User: A binder for the transcriptional regulator MraZ from Leptospirillum faces a largely helical site where greasy side chains lie among charged ones. How does it cover the former without stranding the latter away from water?

The target is: MNIFRGRYQHSLDDKGRVAIPQKFRESLDGPEKGGGSLVITVEPDECLVVYPESAWRELEEKVGALPQMNEDLKTYLRFTIGWATDVQPDRQGRILIPQPLRDFAHLERDVWFVGLLNKFEIWNGDRLAQLTGKERIQSVSSALSGLF

The starting minibinder is: SNLTPEEKKLQKFAQDLLEYAEIADVLLDLQNYPPINSPSDFVKKVIEEVEKSGLSIEEGEEILQEAKEKIDPIMEILNKRMKEFFEFMEKRMQ

The two are predicted to dock like this:
Amino acid sequence: MNIFRGRYQHSLDDKGRVAIPQKFRESLDGPEKGGGSLVITVEPDECLVVYPESAWRELEEKVGALPQMNEDLKTYLRFTIGWATDVQPDRQGRILIPQPLRDFAHLERDVWFVGLLNKFEIWNGDRLAQLTGKERIQSVSSALSGLF
Amino acid sequence: SNLTPEEKKLQKFAQDLLEYAEIADVLLDLQNYPPINSPSDFVKKVIEEVEKSGLSIEEGEEILQEAKEKIDPIMEILNKRMKEFFEFMEKRMQ
């Protein structure tokens, strides 16, 4: 099971490569589970989201199980799934982030990895600082807690 | 089909509510909220309780409507972010 916790600052090099934090690499799927493939996509806060292959398959299964989708949801999925890119960590545990994704997330030299249990995010550090503590995130968490 | 018209409507409502909650699950994932409490799991439990309790049709509808009203604020936030992202992506692709 993939579990990603904590926040880690790393450096993006001039070619768009960045090392995955060691703690996150320890939680990634091993070669016997598909060679450690990852999926990077975009999300509304202008950051990147990185899914292990197993977490990505779970999302695809949820989407495929929906009996009908309205056109707005279909369009939203085309943007998010359509931007999804497969990457493999190299021997040094680094991934190459394609230029369009770096542009989307405003990535510069200093980037932050943020664990979200089954997946993780990659952020521009200045933007992450602007968004932490937002009332929107607390509002959704409070509503979810109220379901039970 | 041996169900009365009212029973068919309740069954349809339950099905639609489950689909609504499943969409919320997908949007929570896509918008990067932690996978802690699932709207669809909540709705499944509510549907099971309605089916097992021997309630009248009206009582069942009230309970399902209450469940929907707990999900509505979540869906409103998710839909607002979906629309903002959609507009943002269209602008960047211009």

Expert: We can compare each trial with the current lead, initially the starting design, which has no reliably predicted placement on MraZ. All structures and outcomes here are computed, and none has been checked by experiment.

User: Where does p.Lys70Glu with p.Phe85Tyr, both in binder helix 3, land relative to the current lead?

Expert: Neither original residue has contacts that can be assigned. The variant is predicted to be on par and its placement stays uncertain, so neither change is kept.

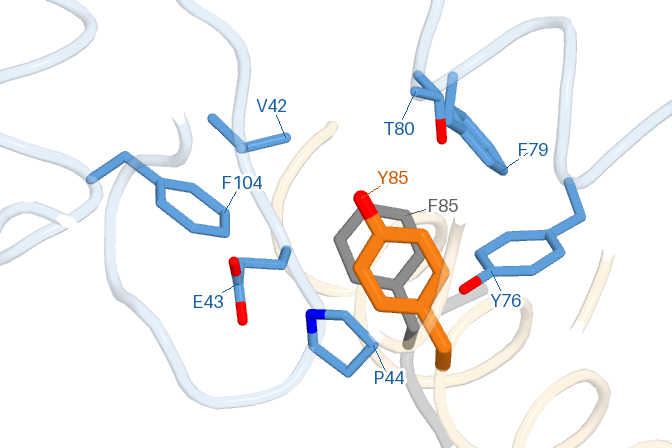
The p.Phe85Tyr change is shown near target Pro44, Tyr76 and Phe79, with the old side chain gray, the new one orange and target residues blue. Only one of the repeated predictions is pictured each time, with dashes for its possible hydrogen bonds; some don't hold up in repeat predictions, and the text doesn't count them.

User: Does p.Arg81Tyr, also in helix 3, reduce predicted affinity?

Expert: Yes, it does. With neither version dependably placed, no contact explains the cost of trading a positive charge for a ring.

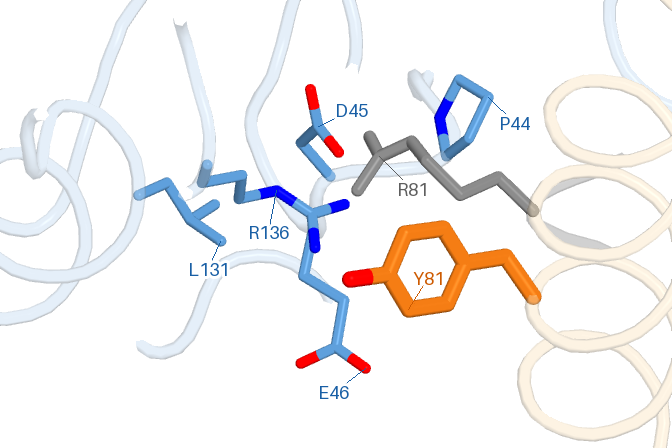
The p.Arg81Tyr change appears with target Glu46 and Arg136, the old binder overlaid on the new pose.

User: Compare p.Val26Trp in helix 1 plus p.Arg81Trp with the current lead. Which is modelled to bind more tightly?

Expert: The current lead. Contacts remain unknown. Both aromatic replacements of binder Arg81 accompany a decline, but the bulky tryptophan at 26 could also contribute.

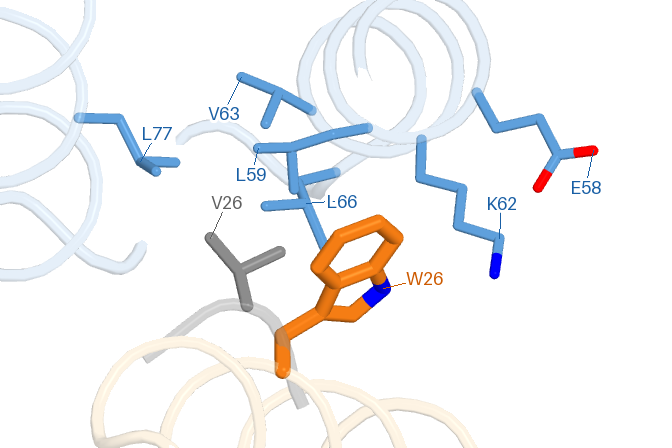
The p.Val26Trp change appears with target Leu59, Lys62, Val63 and Leu66.

User: Suppose I say p.Lys45Ile, in helix 2, would impair recognition. True?

Expert: True, according to the prediction. Lysine generally suits an exposed helix better than isoleucine does, but there is no trustworthy pose to support that explanation.

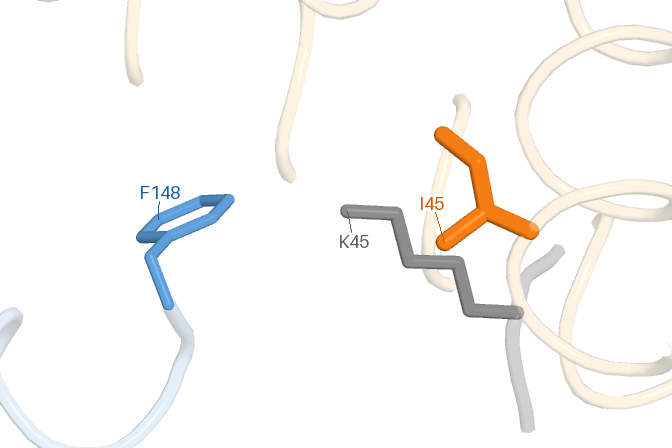
The p.Lys45Ile change is drawn with target Phe148.

User: Where does p.Ile23Val in helix 1, paired with p.Arg92Glu in helix 3, land?

Expert: Below the current lead in the predictions. One change shortens a hydrophobic side chain and the other reverses a charge. Their effects cannot be separated, and the contacts are unresolved.

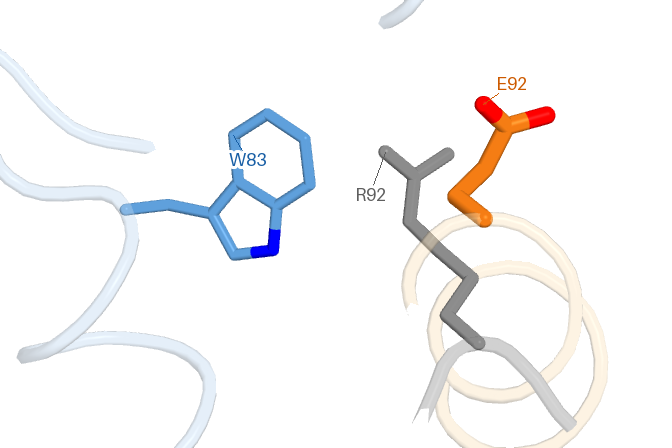
The p.Arg92Glu change appears with target Trp83, the old binder overlaid on the new pose.

User: Does p.Glu22Asn in helix 1, together with p.Phe85Tyr, reduce affinity?

Expert: No, predicted affinity stays about the same, so the starting design remains the current lead. This variant can be placed, however: binder Asn22 grazes target Leu66, and binder Tyr85 rests against target Pro44, Tyr76 and Phe79. Plausible contacts alone need not make a better design.

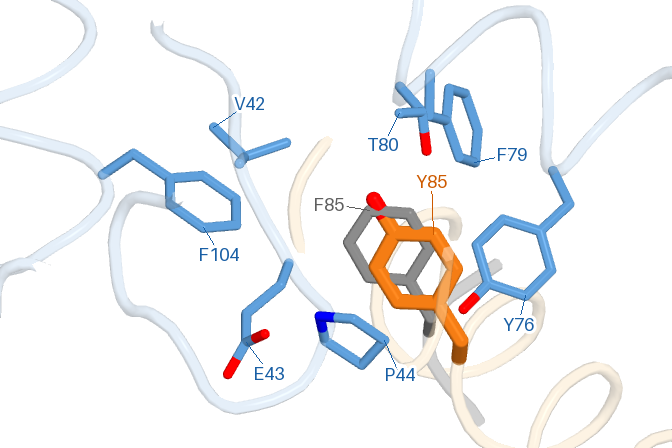
The p.Phe85Tyr change is shown among target Pro44, Tyr76, Phe79 and Phe104.

User: Which should bind more tightly, p.Met89Leu in helix 3 or the current lead?

Expert: Neither; they look equivalent in the predictions. Exchanging these similarly sized hydrophobic residues leaves the placement unsettled, and methionine stays.

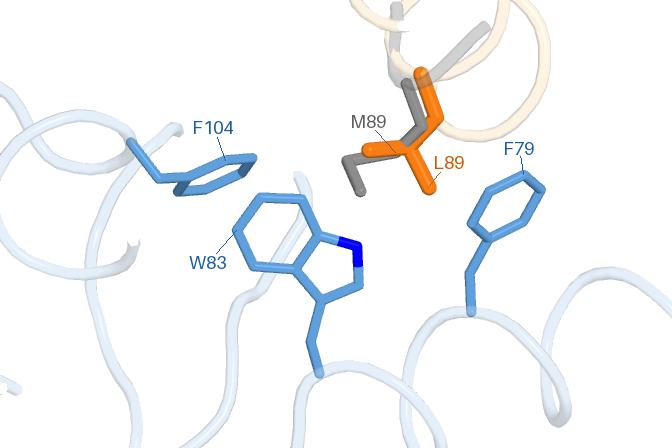
The p.Met89Leu change appears with target Phe79, Trp83 and Phe104.

User: Binder Phe86, in helix 3, has no assignable partners. Is it true that p.Phe86Ile would impair recognition?

Expert: Not true; predicted recognition improves greatly, and this becomes the current lead. Binder Ile86 nestles against Asp72, Thr75 and Tyr76 on a target helix. The smaller, branched side chain probably fits where a rigid ring hinders close approach.

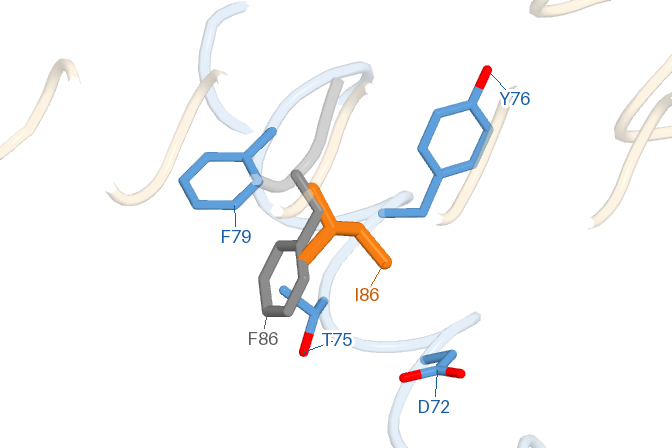
The p.Phe86Ile change is shown beside target Asp72, Thr75 and Tyr76.

User: In binder helix 1, Glu22 skims target Ala65 and Leu66, while Val26 meets target Lys62 and Val63. Where does p.Glu22Thr with p.Val26Ile land?

Expert: Above the current lead in the predictions, and both carry forward. Binder Thr22 settles against target Leu66, and Ile26 adds target Leu59 and Leu66 to valine's partners. The salt bridge to target Lys62 passes from binder Asp29 to Asp25, and Asp29 now leans on target Tyr51. Fuller coverage of the hydrophobic patch probably helps, though neither change can be credited alone.

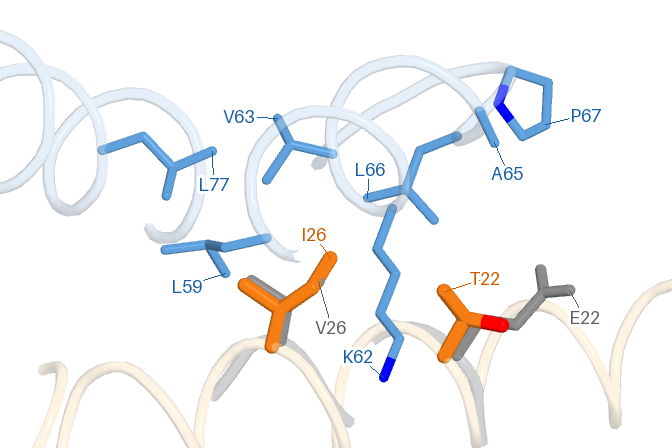
The p.Val26Ile and p.Glu22Thr changes appear with target Leu59, Lys62, Val63 and Leu66.

User: Binder loop residue Asn37 lies against target Leu144 and Phe148. Does p.Asn37Leu reduce affinity?

Expert: No, computed affinity holds, and the change is not kept. Leucine meets the same partners, with gains and losses elsewhere. Extra hydrophobicity seems to buy little here.

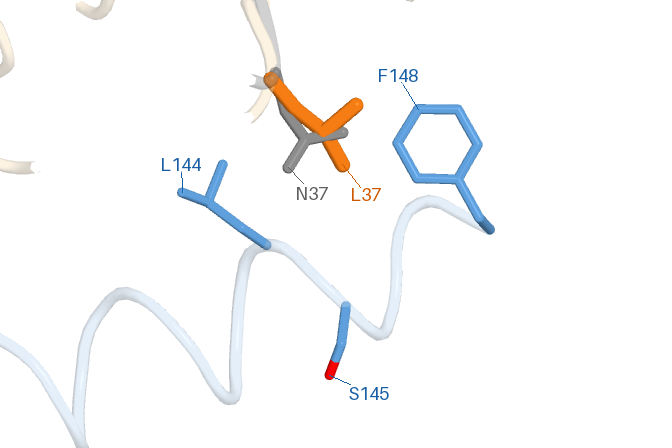
The p.Asn37Leu change is drawn with target Leu144, Ser145 and Phe148.

User: Binder Glu19, in helix 1, touches target Pro67. Binder loop residue Asn32 hydrogen-bonds to target Glu43, Lys119 and Glu121. Which binds more tightly, p.Glu19Asn with p.Asn32Gly or the current lead?

Expert: The variant is predicted to, and it becomes the current lead. Binder Asn19 still meets target Pro67, while Gly32 gives up those hydrogen bonds and only brushes the target. However, binder Tyr33 gains a backbone hydrogen bond to target Lys119, and binder Pro34 reaches target Leu117, although some helix 3 contacts disappear. Glycine may let the loop settle better, but removing the charge at 19 could matter too.

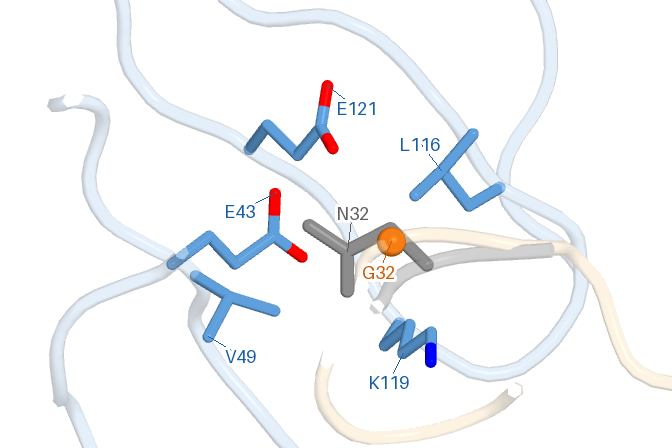
The p.Asn32Gly change is shown among target Glu43, Leu116, Lys119 and Glu121.

User: Binder Tyr33 also contacts target Ile137 and Val140, and Asn37 retains its partners. Would p.Tyr33Phe with p.Asn37Glu impair recognition?

Expert: No, predicted recognition stays steady, and neither is kept. Binder Phe33 retains the backbone bond and target Val140 but loses Ile137, while Glu37 still meets target Leu144 and Phe148. The tyrosine hydroxyl appears dispensable, consistent with a bond made through the backbone.

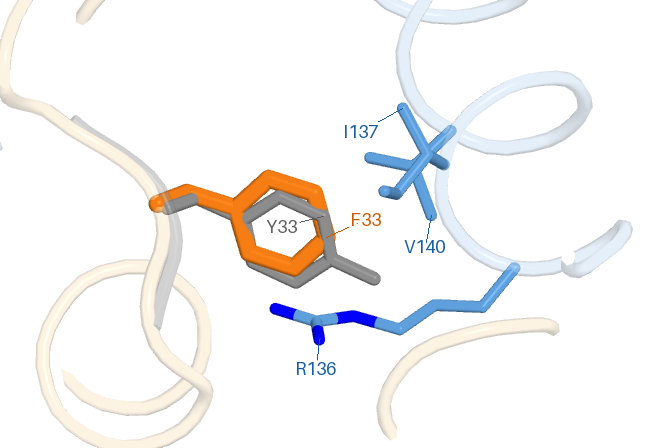
The p.Tyr33Phe change appears with target Arg136, Ile137 and Val140.

User: Binder Leu30, in helix 1, sits against target Leu59, Tyr76 and Thr80. Binder Met82, in helix 3, meets target Asp72, Leu73 and Tyr76. Where does p.Leu30Arg with p.Met82His land?

Expert: Far below the current lead in the predictions. Binder Arg30 hydrogen-bonds to target Tyr51 and the backbone of Val42. Binder His82 bonds to the backbone of target Asp72 but loses Leu73. The new bonds probably fail to repay the cost of taking charged or polar groups out of water, though either change could dominate.

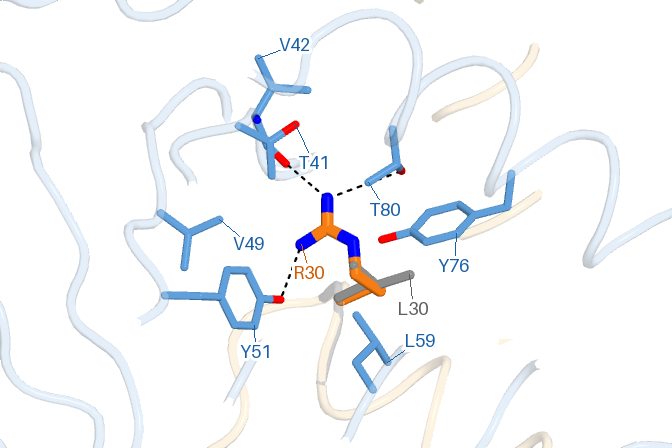
The p.Leu30Arg change is shown among target Val42, Tyr51, Leu59, Tyr76 and Thr80.

User: Binder Ile36, in the loop, touches target Leu117, and Phe42, in binder helix 2, touches target Leu147. Does p.Ile36Asn with p.Phe42Tyr reduce affinity?

Expert: No, expected affinity is about the same, and the current lead stays. Binder Asn36 has no persistent partner, while Tyr42 adds target Phe148. The loss and gain may cancel, or both may be minor.

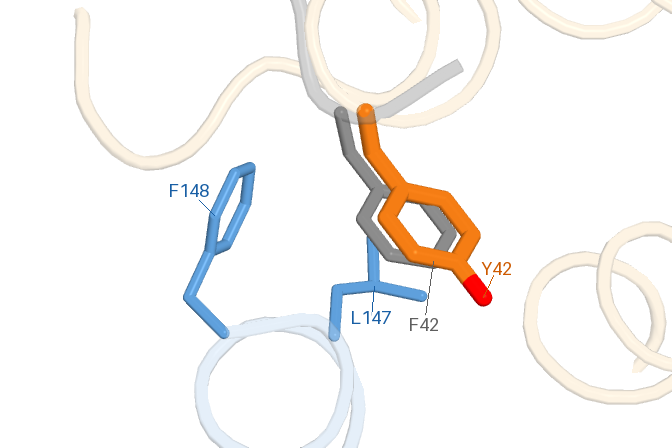
The p.Phe42Tyr change is drawn with target Leu147 and Phe148.

User: Binder Phe88, in helix 3, rests on target Glu46. Which binds more tightly, p.Phe88Val or the current lead?

Expert: Neither; they are modelled as equivalent, so phenylalanine stays. Valine scarcely reaches target Glu46, suggesting that the ring's contact with this charged residue contributes little.

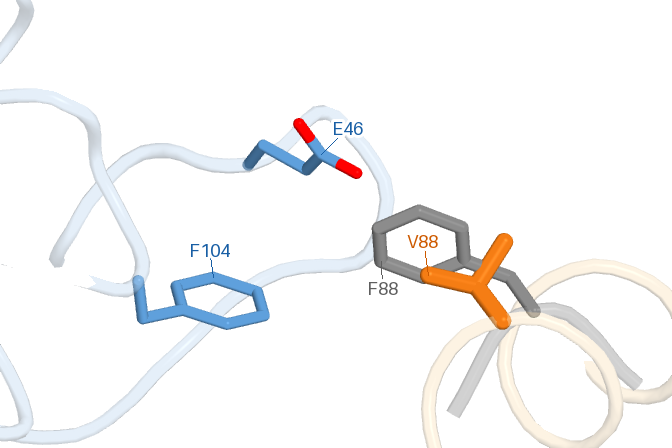
The p.Phe88Val change appears with target Glu46 and Phe104.

User: Neighboring binder Met89 lies against target Phe79, Trp83 and Phe104. The claim is that p.Met89Phe would impair recognition. True?

Expert: Not true; computed recognition holds steady, and the change is not carried forward. Phenylalanine meets the same aromatic cluster, which flexible methionine apparently covers just as well.

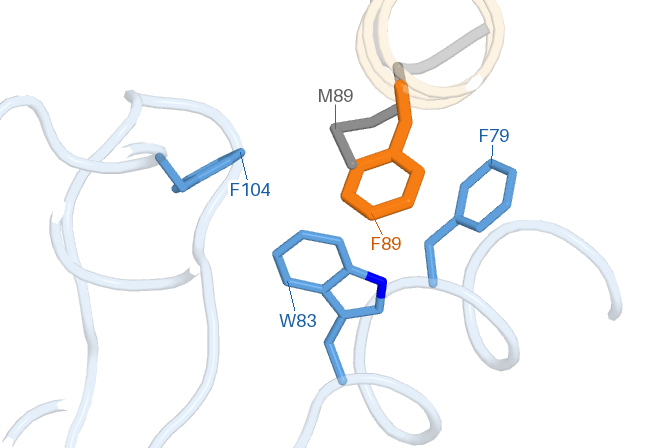
The p.Met89Phe change is shown beside target Phe79, Trp83 and Phe104.

User: Binder Lys83, in helix 3, touches target Asp72. Where does p.Lys83Leu land?

Expert: On par in the predictions, so lysine stays. Leucine also touches target Asp72, which suggests that a positive charge is unnecessary here despite the acidic neighbor.

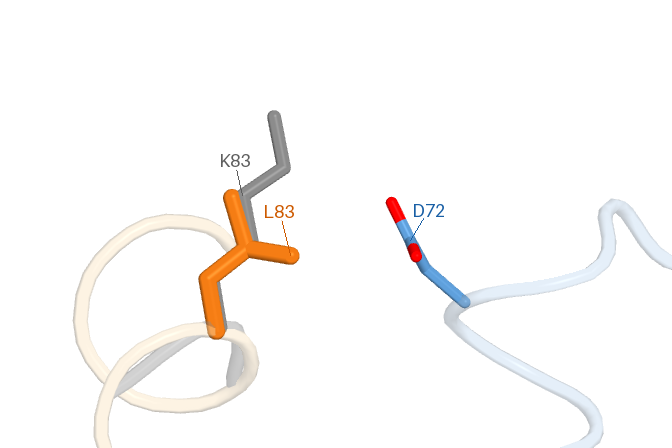
The p.Lys83Leu change is drawn with target Asp72.

User: Binder Asp25, in helix 1, forms a salt bridge with target Lys62, and binder Lys83 still meets target Asp72. Does p.Asp25Tyr with p.Lys83Tyr reduce affinity?

Expert: Yes, predicted affinity falls. Each tyrosine touches its predecessor's partner, but the salt bridge is gone, as is the contact between binder Pro39 and target Leu144. Since position 83 tolerates leucine, the lost charge pair is a plausible cause, though tyrosine's bulk at 83 is not tested alone.

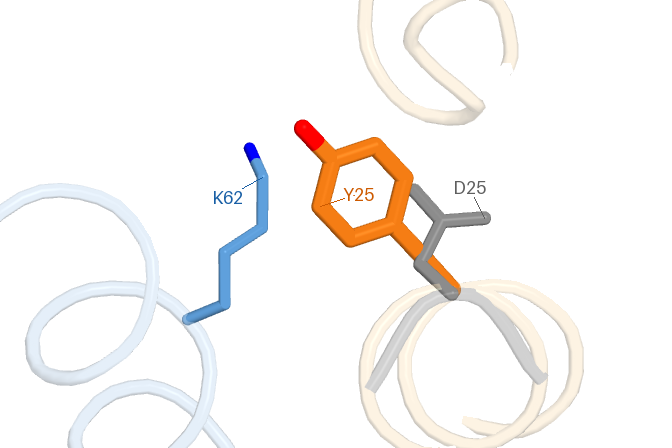
The p.Asp25Tyr change appears with target Lys62.

User: Which design ranks highest overall?

Expert: The one carrying p.Glu19Asn, p.Glu22Thr, p.Val26Ile, p.Asn32Gly and p.Phe86Ile. It ranks far above the start, with a confidently predicted interface.

Its sequence is: SNLTPEEKKLQKFAQDLLNYATIADILLDLQGYPPINSPSDFVKKVIEEVEKSGLSIEEGEEILQEAKEKIDPIMEILNKRMKEFIEFMEKRMQ

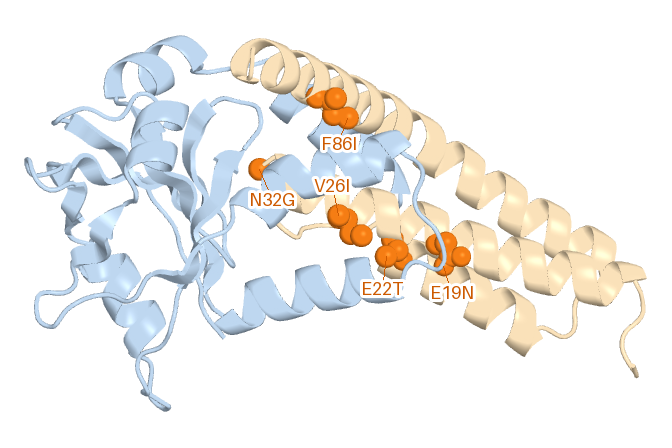
The whole final complex shows the target in pale blue and the binder in pale orange, with side chains that differ from the start as orange spheres.

User: What does this target want from a binder?

Expert: The predictions favor hydrophobic side chains of fitting size, most clearly isoleucine at binder position 86, against target Thr75 and Tyr76. Binder Met82 and Phe85 extend that surface, and methionine or phenylalanine at 89 covers the aromatic cluster. In helix 1, they favor Thr22 with Ile26 around target Leu66, Leu30 against target Leu59 and Tyr76, and aspartates at 25 and 29 paired with target Lys62 and Lys119.

In the binder loop, they favor Gly32, tested only alongside Asn19, and accept either tyrosine or phenylalanine at 33. Binder positions 37 and 88 look tolerant, and 83 accepts leucine.

The predictions argue against making binder positions 30 and 82 polar together, or putting tyrosines at both 25 and 83. With less structural support, they also disfavor the variants with rings at 81, isoleucine at 45, or valine at 23 combined with glutamate at 92.